The target is a bacterial ShKT domain-containing protein, possibly a single domain of it, with the sequence: MKRYRINKNTSNNPNGNNEVHNEDCYFYSRILSYEDLGLHVNCQSAVAEAKRRCYVRADGCKTCSPTCHRG

The starting antibody Fv, numbered sequentially along each chain, is: VH: QVQLQESGPGLVKPSETLSLTCTVSGGSISGDFLSWVRQPPGKGLEWIGYIRRRGITNYNPSLKSRLTISVDMSKSQFSLTLSSATAADTAVYYCARESDDEDINAIAYWGQGTLVTVSS VL: DIVMTQSPLSLPVTPGEPASISCRSSQSFPHELDHNLLAWYLQKPGQSPQLLIYLVSNRLSGVPDRFSGSGSGTDFTLKISRVEAEDVGVYYCMQSQDESYTFGQGTRLEIK

Computed backbone of the complex, before any changes:
Amino acid sequence: MKRYRINKNTSNNPNGNNEVHNEDCYFYSRILSYEDLGLHVNCQSAVAEAKRRCYVRADGCKTCSPTCHRG
Amino acid sequence: QVQLQESGPGLVKPSETLSLTCTVSGGSISGDFLSWVRQPPGKGLEWIGYIRRRGITNYNPSLKSRLTISVDMSKSQFSLTLSSATAADTAVYYCARESDDEDINAIAYWGQGTLVTVSS
Amino acid sequence: DIVMTQSPLSLPVTPGEPASISCRSSQSFPHELDHNLLAWYLQKPGQSPQLLIYLVSNRLSGVPDRFSGSGSGTDFTLKISRVEAEDVGVYYCMQSQDESYTFGQGTRLEIK
């Protein structure tokens, strides 16, 4: 299981998607405005939790969560 | 008060492995992003790679095939090996650590540097 | 791979005069972050590099206010409003926007 975060500020995201990052992701350590999603076994679980919290276009980070990345 | 000290042989023969260790004191090695940086004599700085406390590494693409960075938490040390050394690997090698202040997100602590010469 | 290009590479300056160092990236910084991880370092003669500016424009505590950083997109600048003798050394910009860090090639500042 890994801890996940989702970025809150989407002003730089090309499609306006919030992206989830696991704790091993480079960007997990670098985003300044985020919400902690807790522990998840995979990115699918983290994205589902983000959507439950009303991040309706939540997406996986291309780097750390490619199977959940839709662009 | 974080202090870093490089150690290892100053002379390496061509084709052999260059090996260095950095000892971290005055702060926790459990901080994130521990880097190696080198500087050939009279030339600029070149980032070699980092290791994170969970063992996650990223390497400069030009060195990746020959490079290993590792950490020993019990000794408060992290290490560099660079296989198949050539004269182009002659440089001052610095170990470095990013700031504990997450808002800075930049390398802030540097060792003194150690010269490694690759020569027959 | 983000290449950082500095100009000038050699910068002779009369004491008390301003200095300006340019750093240009080969591509726009990736958008995954809402800020630019662009730092400036000074390496004084015989010393290890020291951090001056982080996040484009923030001075590290203890850095004199004659140093300022600015920039956006692909163009970044370090300015010294009045050069002093202690400012001699090589200045490097460095990006850590993605996980493959790169330094500029360095700008040697000298008193003429």
């Amino acid at each position: 299981m890994k801890r996940y975060r989702i970025n809150k500020n989407t002003s730089n995201n090309p499609n306006g998607n919030n992206e989830v990052h696991n704790e091993d992701c480079y960007f997990y350590s670098r985003i300044l405005s985020y919400e902690d999603l807790g522990l998840h076994v995979n990115c699918q679980s983290a994205v589902a939790e983000a959507k439950r919290r009303c991040y309706v276009r939540a997406d996986g980070c291309k780097t750390c969560s490619p199977t959940c990345h839709r662009g | 008060q974080v202090q870093l000290q490089e150690s290892g042989p100053g002379l390496v023969k061509p084709s052999e492995t260059l090996s260095l260790t950095c000892t971290v004191s005055g702060g926790s090695i459990s901080g994130d992003f521990l880097s190696w940086v080198r500087q050939p004599p009279g030339k600029g700085l070149e980032w070699i790679g980092y290791i994170r406390r969970r063992g996650i590494t990223n390497y400069n693409p030009s060195l990746k095939s020959r490079l290993t960075i590792s950490v020993d938490m019990s000794k408060s040390q992290f290490s560099l090996t660079l296989s198949s050394a050539t004269a182009a690997d002659t440089a001052v090698y610095y170990c470095a650590r990013e700031s504990d202040d997450e808002d800075i997100n930049a390398i802030a602590y540097w060792g003194q540097g150690t010269l490694v010469t690759v020569s027959s | 791979d983000i290449v950082m290009t500095q100009s000038p590479l050699s910068l002779p300056v009369t004491p008390g005069e301003p200095a300006s160092i340019s750093c240009r990236s080969s591509q726009s910084f990736p958008h995954e972050l809402d800020h630019n991880l662009l730092a400036w370092y000074l390496q004084k003669p015989g010393q290890s590099p020291q951090l001056l500016i982080y996040l484009v424009s923030n001075r590290l505590s203890g850095v004199p206010d004659r140093f300022s950083g600015s920039g956006s997109g692909t163009d970044f600048t370090l300015k010294i409003s009045r050069v002093e003798a202690e400012d001699v050394g090589v200045y490097y910009c460095m990006q850590s926007q993605d996980e493959s860090y790169t330094f500029g090639q360095g700008t040697r500042l000298e008193i003429k």

All structures and binding effects described here come from prediction rather than measurement.

The first variant is light Gln97→Asn, in CDR-L3, where the glutamine only grazes target Tyr26 and Phe27. The predicted interface is better than that of the starting design, and this becomes the baseline. The asparagine is just as peripheral, but CDR-L1 changes: light Pro30 meets target Phe27, and light His31 hydrogen-bonds to target Glu19, although light Glu32 also approaches that like charge. The benefit is probably indirect, with the shorter side chain letting the neighbouring loop settle differently.

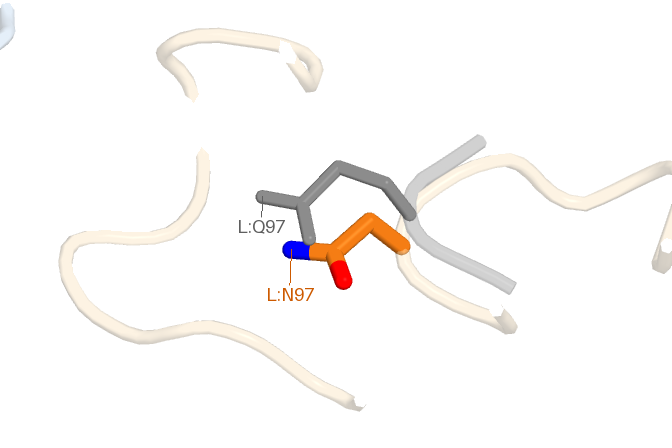
Light Gln97→Asn, with the old side chain gray and the new one orange; target residues, blue in these close-ups, are too distant to appear here. Throughout, dashed lines are the polar contacts of just the one model drawn; the text counts only contacts that most of the models share.

Light Asp34→Leu replaces a CDR-L1 aspartate that lies against target Asn9 and hydrogen-bonds to it. The predicted change in binding is a large decrease. The leucine leaves Asn9 for target Phe27, Arg30 and Ile31, while light Pro30 loses Phe27 and light His31 loses both Asn12 and its bond to Glu19. It looks as though trading a polar anchor for a hydrophobic side chain pulls the loop out of register.

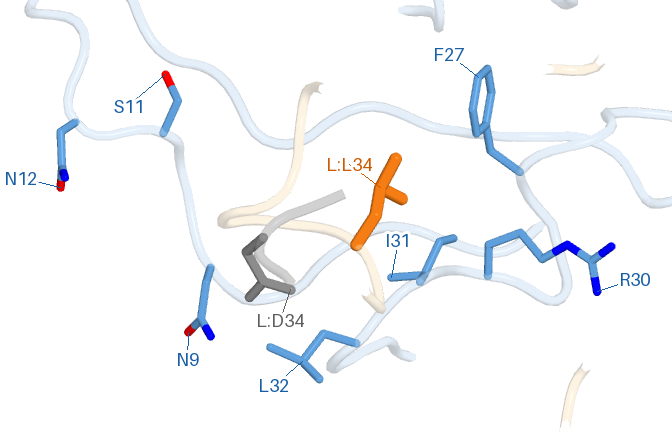
Light Asp34→Leu, with target Asn9, Asn12, Phe27, Arg30 and Ile31 among the residues drawn.

In CDR-H2, heavy Arg54→Met replaces an arginine that rests against target Asp24 and forms a salt bridge with it. Here the model has the variant binding worse. Methionine hardly reaches Asp24, and heavy Phe33 and Arg52 both let go of target Ser29. Since methionine offers length without charge, the missing salt bridge to this acidic loop is the likeliest cause.

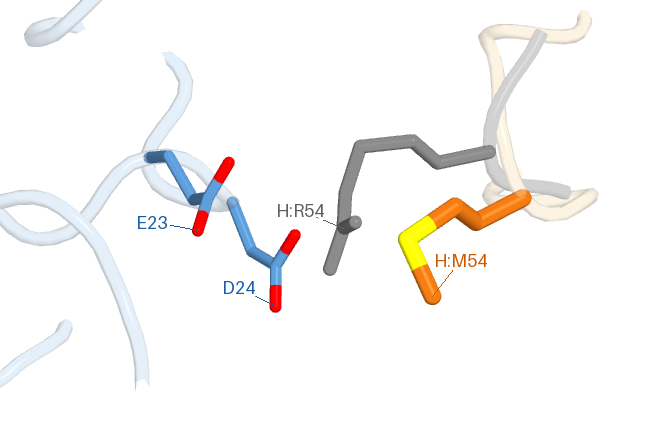
Heavy Arg54→Met beside target Glu23 and Asp24.

Light Ser96→Gly strips the side chain from a CDR-L3 residue whose backbone hydrogen-bonds to target Tyr26. With this replacement, predicted affinity goes down. The backbone bond survives and a few contacts appear elsewhere, but light Pro30 loses target Phe27, and heavy Phe33 and Arg52 lose Ser29. Glycine may leave the loop too flexible to support its neighbours.

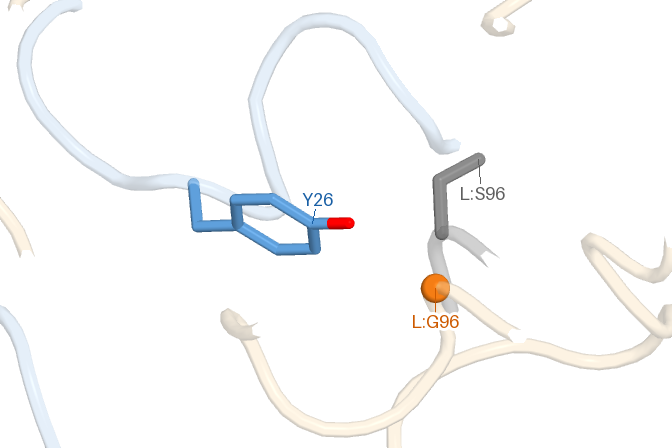
Light Ser96→Gly beside target Tyr26.

Heavy Tyr50→Leu changes a CDR-H2 ring that sits against target Tyr26. According to the model, binding is essentially unaffected, and the baseline keeps its tyrosine. Leucine makes no lasting contact with the target and the same Ser29 contacts go, but light Tyr101 gains a hydrogen bond to Tyr26. Either that compensates, or the heavy-chain ring contributes little to begin with.

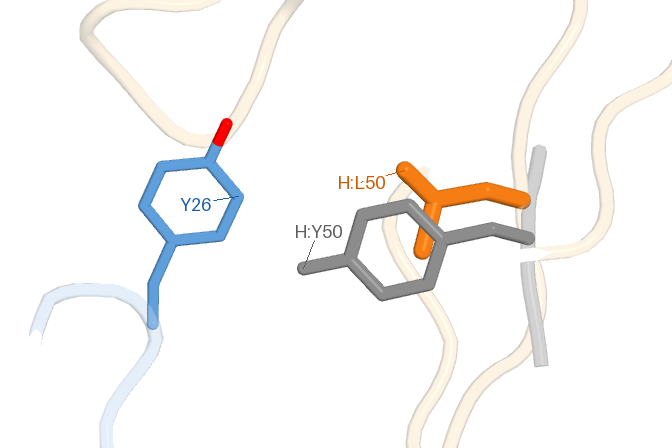
Heavy Tyr50→Leu beside target Tyr26.

Back in CDR-L1, light His35→Leu replaces a histidine that hydrogen-bonds to the backbone of target Arg30 and touches Ile31 and Leu32. The modelled interface is far worse than the baseline's. Of those partners, leucine keeps only Leu32, and a new bond from heavy Arg52 to the target Cys25 backbone does not make up the difference. The site seems to need a polar group and a particular shape, neither of which leucine provides.

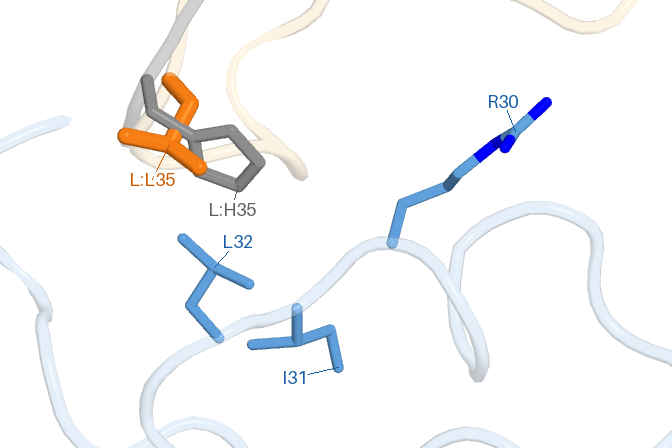
Light His35→Leu with target Arg30, Ile31 and Leu32.

Heavy Asp32→Lys reverses a charge in CDR-H1, where the aspartate hydrogen-bonds to Ser29 in the target's helix. The expected effect is an increase in binding, and the baseline now carries Lys32 along with light Asn97. The lysine has no stable partner on the target, and heavy Phe33 and Arg52 also release Ser29. Meanwhile heavy Asn105 settles against target Arg30, and light Tyr101 moves its hydrogen bond from Arg30 to Tyr26. These shifts do not clearly explain the gain, though a more positive heavy chain may suit the acidic Glu23 and Asp24 of the target.

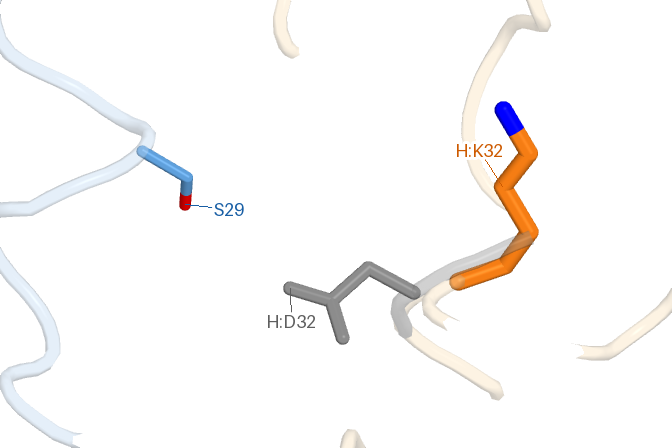
Heavy Asp32→Lys beside target Ser29.

Light Ser96→Thr adds a methyl group to the serine whose backbone bonds to target Tyr26. This variant is predicted to bind about as well as the baseline and is not kept. The bond persists, and the backbone of light Asp98 also bonds to Tyr26. Threonine presumably preserves whatever support serine gives the loop.

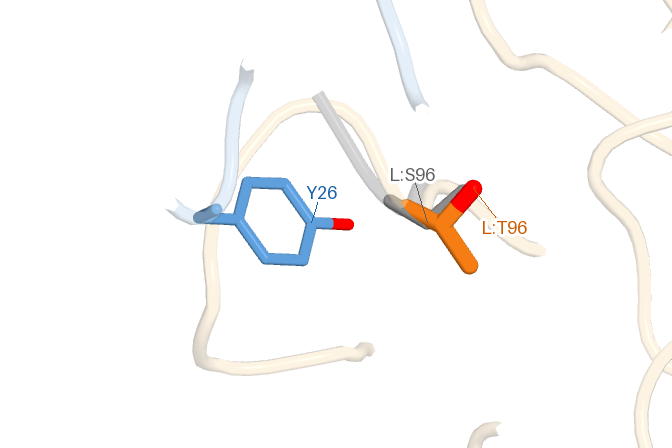
Light Ser96→Thr beside target Tyr26.

Heavy Asp103→Ser shortens and neutralizes a CDR-H3 residue that just brushes target Leu32. Predicted affinity holds steady, so the baseline stands. Serine has no persistent target contact, which suggests that the aspartate's glancing one is worth little.

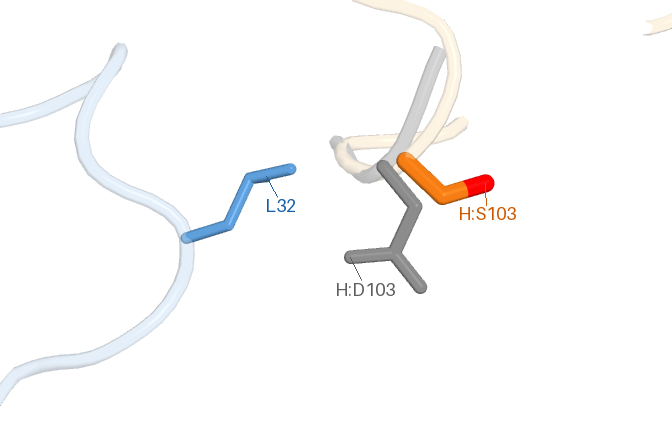
Heavy Asp103→Ser beside target Leu32.

Light Ser96→Gly comes up again, now with heavy Lys32 present and the serine still bonded through its backbone to target Tyr26. The model says that it weakens binding. Glycine keeps that bond, light Glu99 picks up target Phe27, and light Tyr101 regains its bond to Arg30. However, light Pro30 again loses Phe27, and light His31 loses Glu19. With threonine tolerated and glycine penalized in both backgrounds, I would infer that a side chain here helps hold CDR-L3 and the adjacent CDR-L1 in shape.

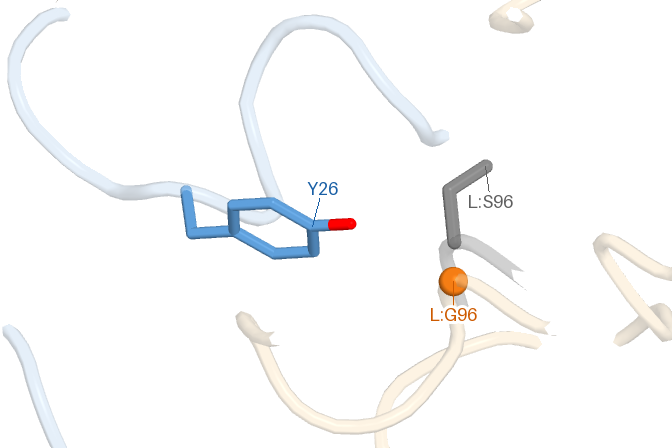
Light Ser96→Gly in the heavy Lys32 background, beside target Tyr26.

Heavy Arg52→Met replaces a CDR-H2 arginine that hydrogen-bonds to the backbone of target Asp24. The computed interface is worse than the baseline's. Methionine only skims target Ser29. Next door, heavy Arg53 gives up its salt bridges to Glu23 and Asp24, turning to the Glu23 backbone and Tyr28 instead. Arg52 thus appears to matter both as a hydrogen-bond donor and in orienting its neighbour toward the acidic side chains.

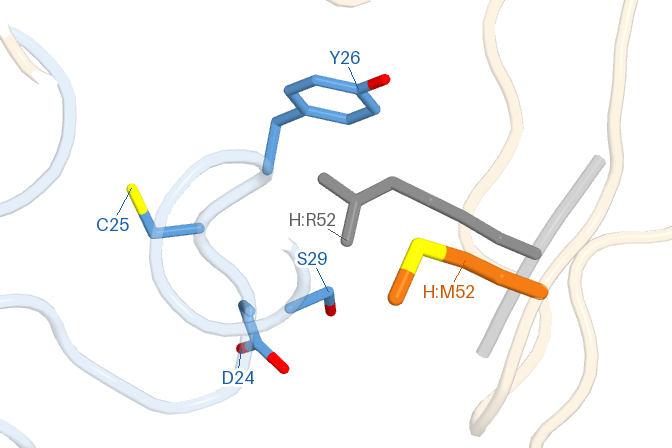
Heavy Arg52→Met with target Asp24, Cys25, Tyr26 and Ser29.

In CDR-H3, heavy Asn105→Leu replaces an asparagine that lies along target Arg30 and hydrogen-bonds to it. The predicted change is an increase in binding, and Leu105 joins the baseline. Leucine forfeits the hydrogen bond but contacts both Arg30 and Leu32, and light Asp34 regains its bond to target Asn9. Arginine has a long aliphatic stem, and together with Leu32 it plausibly offers a surface better suited to a hydrocarbon than to an amide.

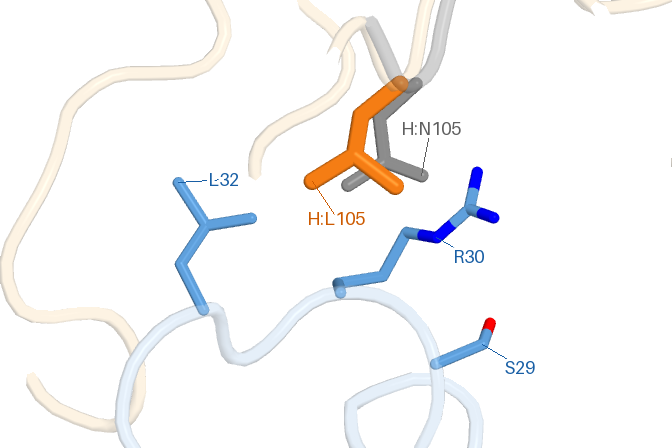
Heavy Asn105→Leu with target Ser29, Arg30 and Leu32.

Light Tyr101→Phe removes the hydroxyl from a CDR-L3 tyrosine that both rests against target Tyr26 and hydrogen-bonds to it. In the model this variant binds about the same, and tyrosine stays. Phenylalanine retains the ring contact without the bond, so the hydroxyl seems dispensable.

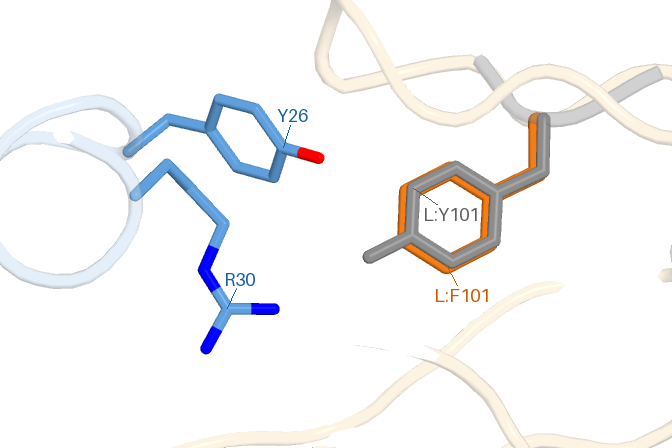
Light Tyr101→Phe with target Tyr26 and Arg30.

Light Glu99→Pro, in the same loop, changes another residue lying against target Tyr26. Expected affinity stays level, and the replacement is not carried forward. Proline maintains the contact, while light Tyr101 loses its hydrogen bond to Tyr26. Position 99 apparently needs no charge, and that bond again looks unimportant.

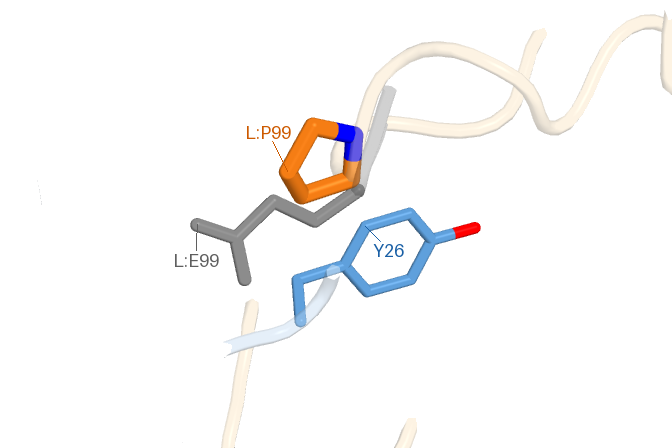
Light Glu99→Pro beside target Tyr26.

Heavy Asp103→Gln puts a longer, neutral side chain where the aspartate grazes target Leu32. The model shows no real effect on binding, so the baseline is unchanged. Glutamine touches Leu32 just as lightly. Taken with the serine result, this points to a fringe position where neither length nor charge counts for much.

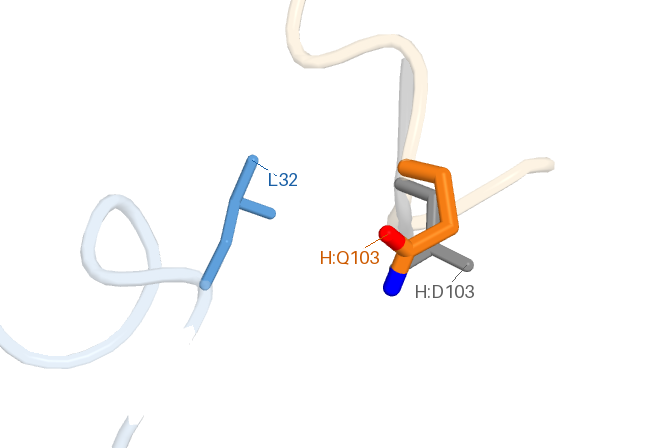
Heavy Asp103→Gln beside target Leu32.

Heavy Ile56→Leu swaps isomers at a CDR-H2 position in contact with target Asp24. The predicted interface is about equal to the baseline's, and isoleucine remains. Leucine makes the same contact, so the exact branching probably matters little.

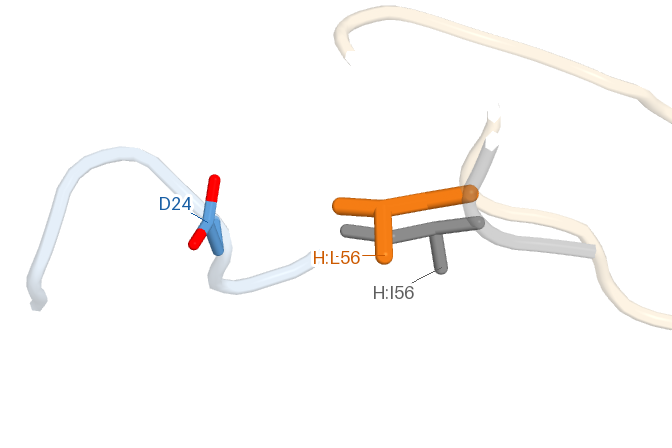
Heavy Ile56→Leu beside target Asp24.

Light His35→Tyr puts a larger ring in place of the histidine that bonds to the target Arg30 backbone and touches Leu32. The computed change in binding is a decrease. Tyrosine keeps both interactions and even bonds to the Leu32 backbone, but light Leu33 loses target Ile31. Its bulk may displace the loop. Keeping the hydrogen bond could explain why the penalty is milder than with leucine, yet the bond alone is evidently not enough.

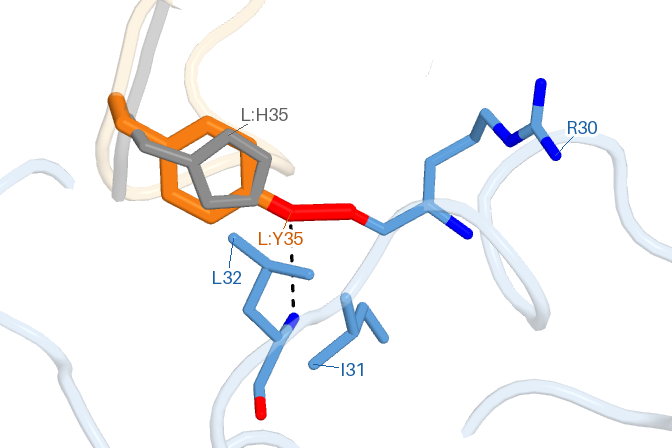
Light His35→Tyr with target Arg30, Ile31 and Leu32.

Heavy Phe33→Leu replaces a CDR-H1 ring that sits against target Tyr26 and Arg30. This variant is predicted to bind worse. Leucine makes only faint contact with either, and although heavy Arg52 moves against Tyr26, light Leu55 loses target Leu32. A broad, flat ring probably spans the tyrosine and arginine in a way that the smaller, branched side chain cannot.

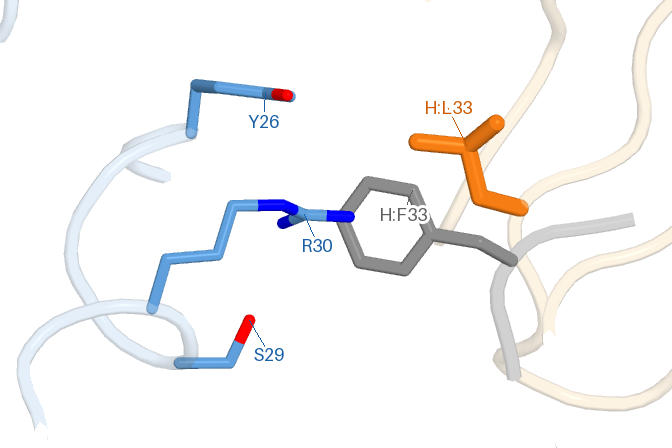
Heavy Phe33→Leu with target Tyr26, Ser29 and Arg30.

The best design overall carries light Gln97→Asn, heavy Asp32→Lys and heavy Asn105→Leu. It is predicted to bind far better than the starting antibody, and its interface is modelled with confidence.

Its sequence is: VH: QVQLQESGPGLVKPSETLSLTCTVSGGSISGKFLSWVRQPPGKGLEWIGYIRRRGITNYNPSLKSRLTISVDMSKSQFSLTLSSATAADTAVYYCARESDDEDILAIAYWGQGTLVTVSS VL: DIVMTQSPLSLPVTPGEPASISCRSSQSFPHELDHNLLAWYLQKPGQSPQLLIYLVSNRLSGVPDRFSGSGSGTDFTLKISRVEAEDVGVYYCMQSNDESYTFGQGTRLEIK

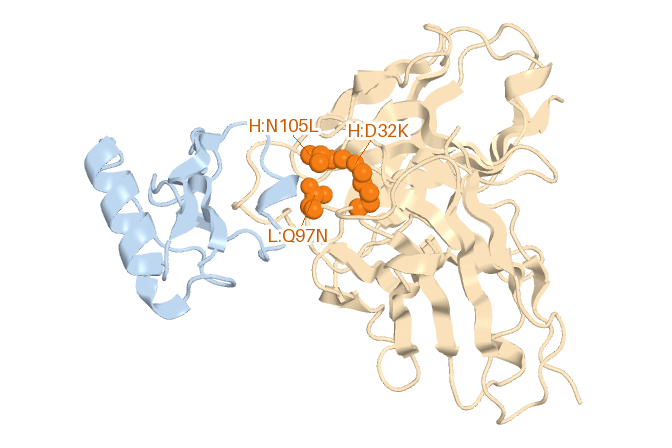
The final complex, with the target pale blue, the antibody pale orange and the side chains that differ from the start shown as orange spheres.

The predictions favor a binder that surrounds target Tyr26, Phe27 and Arg30 and offers the right chemistry on either flank. At the centre they prefer an aromatic ring at heavy 33 and a hydrophobic leucine at heavy 105, bridging Arg30 and Leu32. Heavy Glu98 forms a salt bridge with Arg30, though no variant tests it. On the acidic flank, target Glu23 and Asp24 call for positive, hydrogen-bonding side chains, supplied by heavy Arg52, Arg53 and Arg54. Lysine is also preferred to aspartate at heavy 32, even without a direct contact.

On the other flank, the models favor an undisturbed CDR-L1, with light Asp34 bonded to target Asn9, a compact, polar His35 bonded to the Arg30 backbone, and Pro30 through Leu33 covering Phe27 and the Asn12 loop. That arrangement seems to benefit from asparagine at light 97 and serine or threonine at light 96. Heavy 50, 56 and 103 and light 99 and 101 tolerate the replacements tried, with no predicted gain. The changes to avoid are, above all, leucine at light 34 or 35, followed by tyrosine at light 35, glycine at light 96, methionine at heavy 52 or 54, and leucine at heavy 33.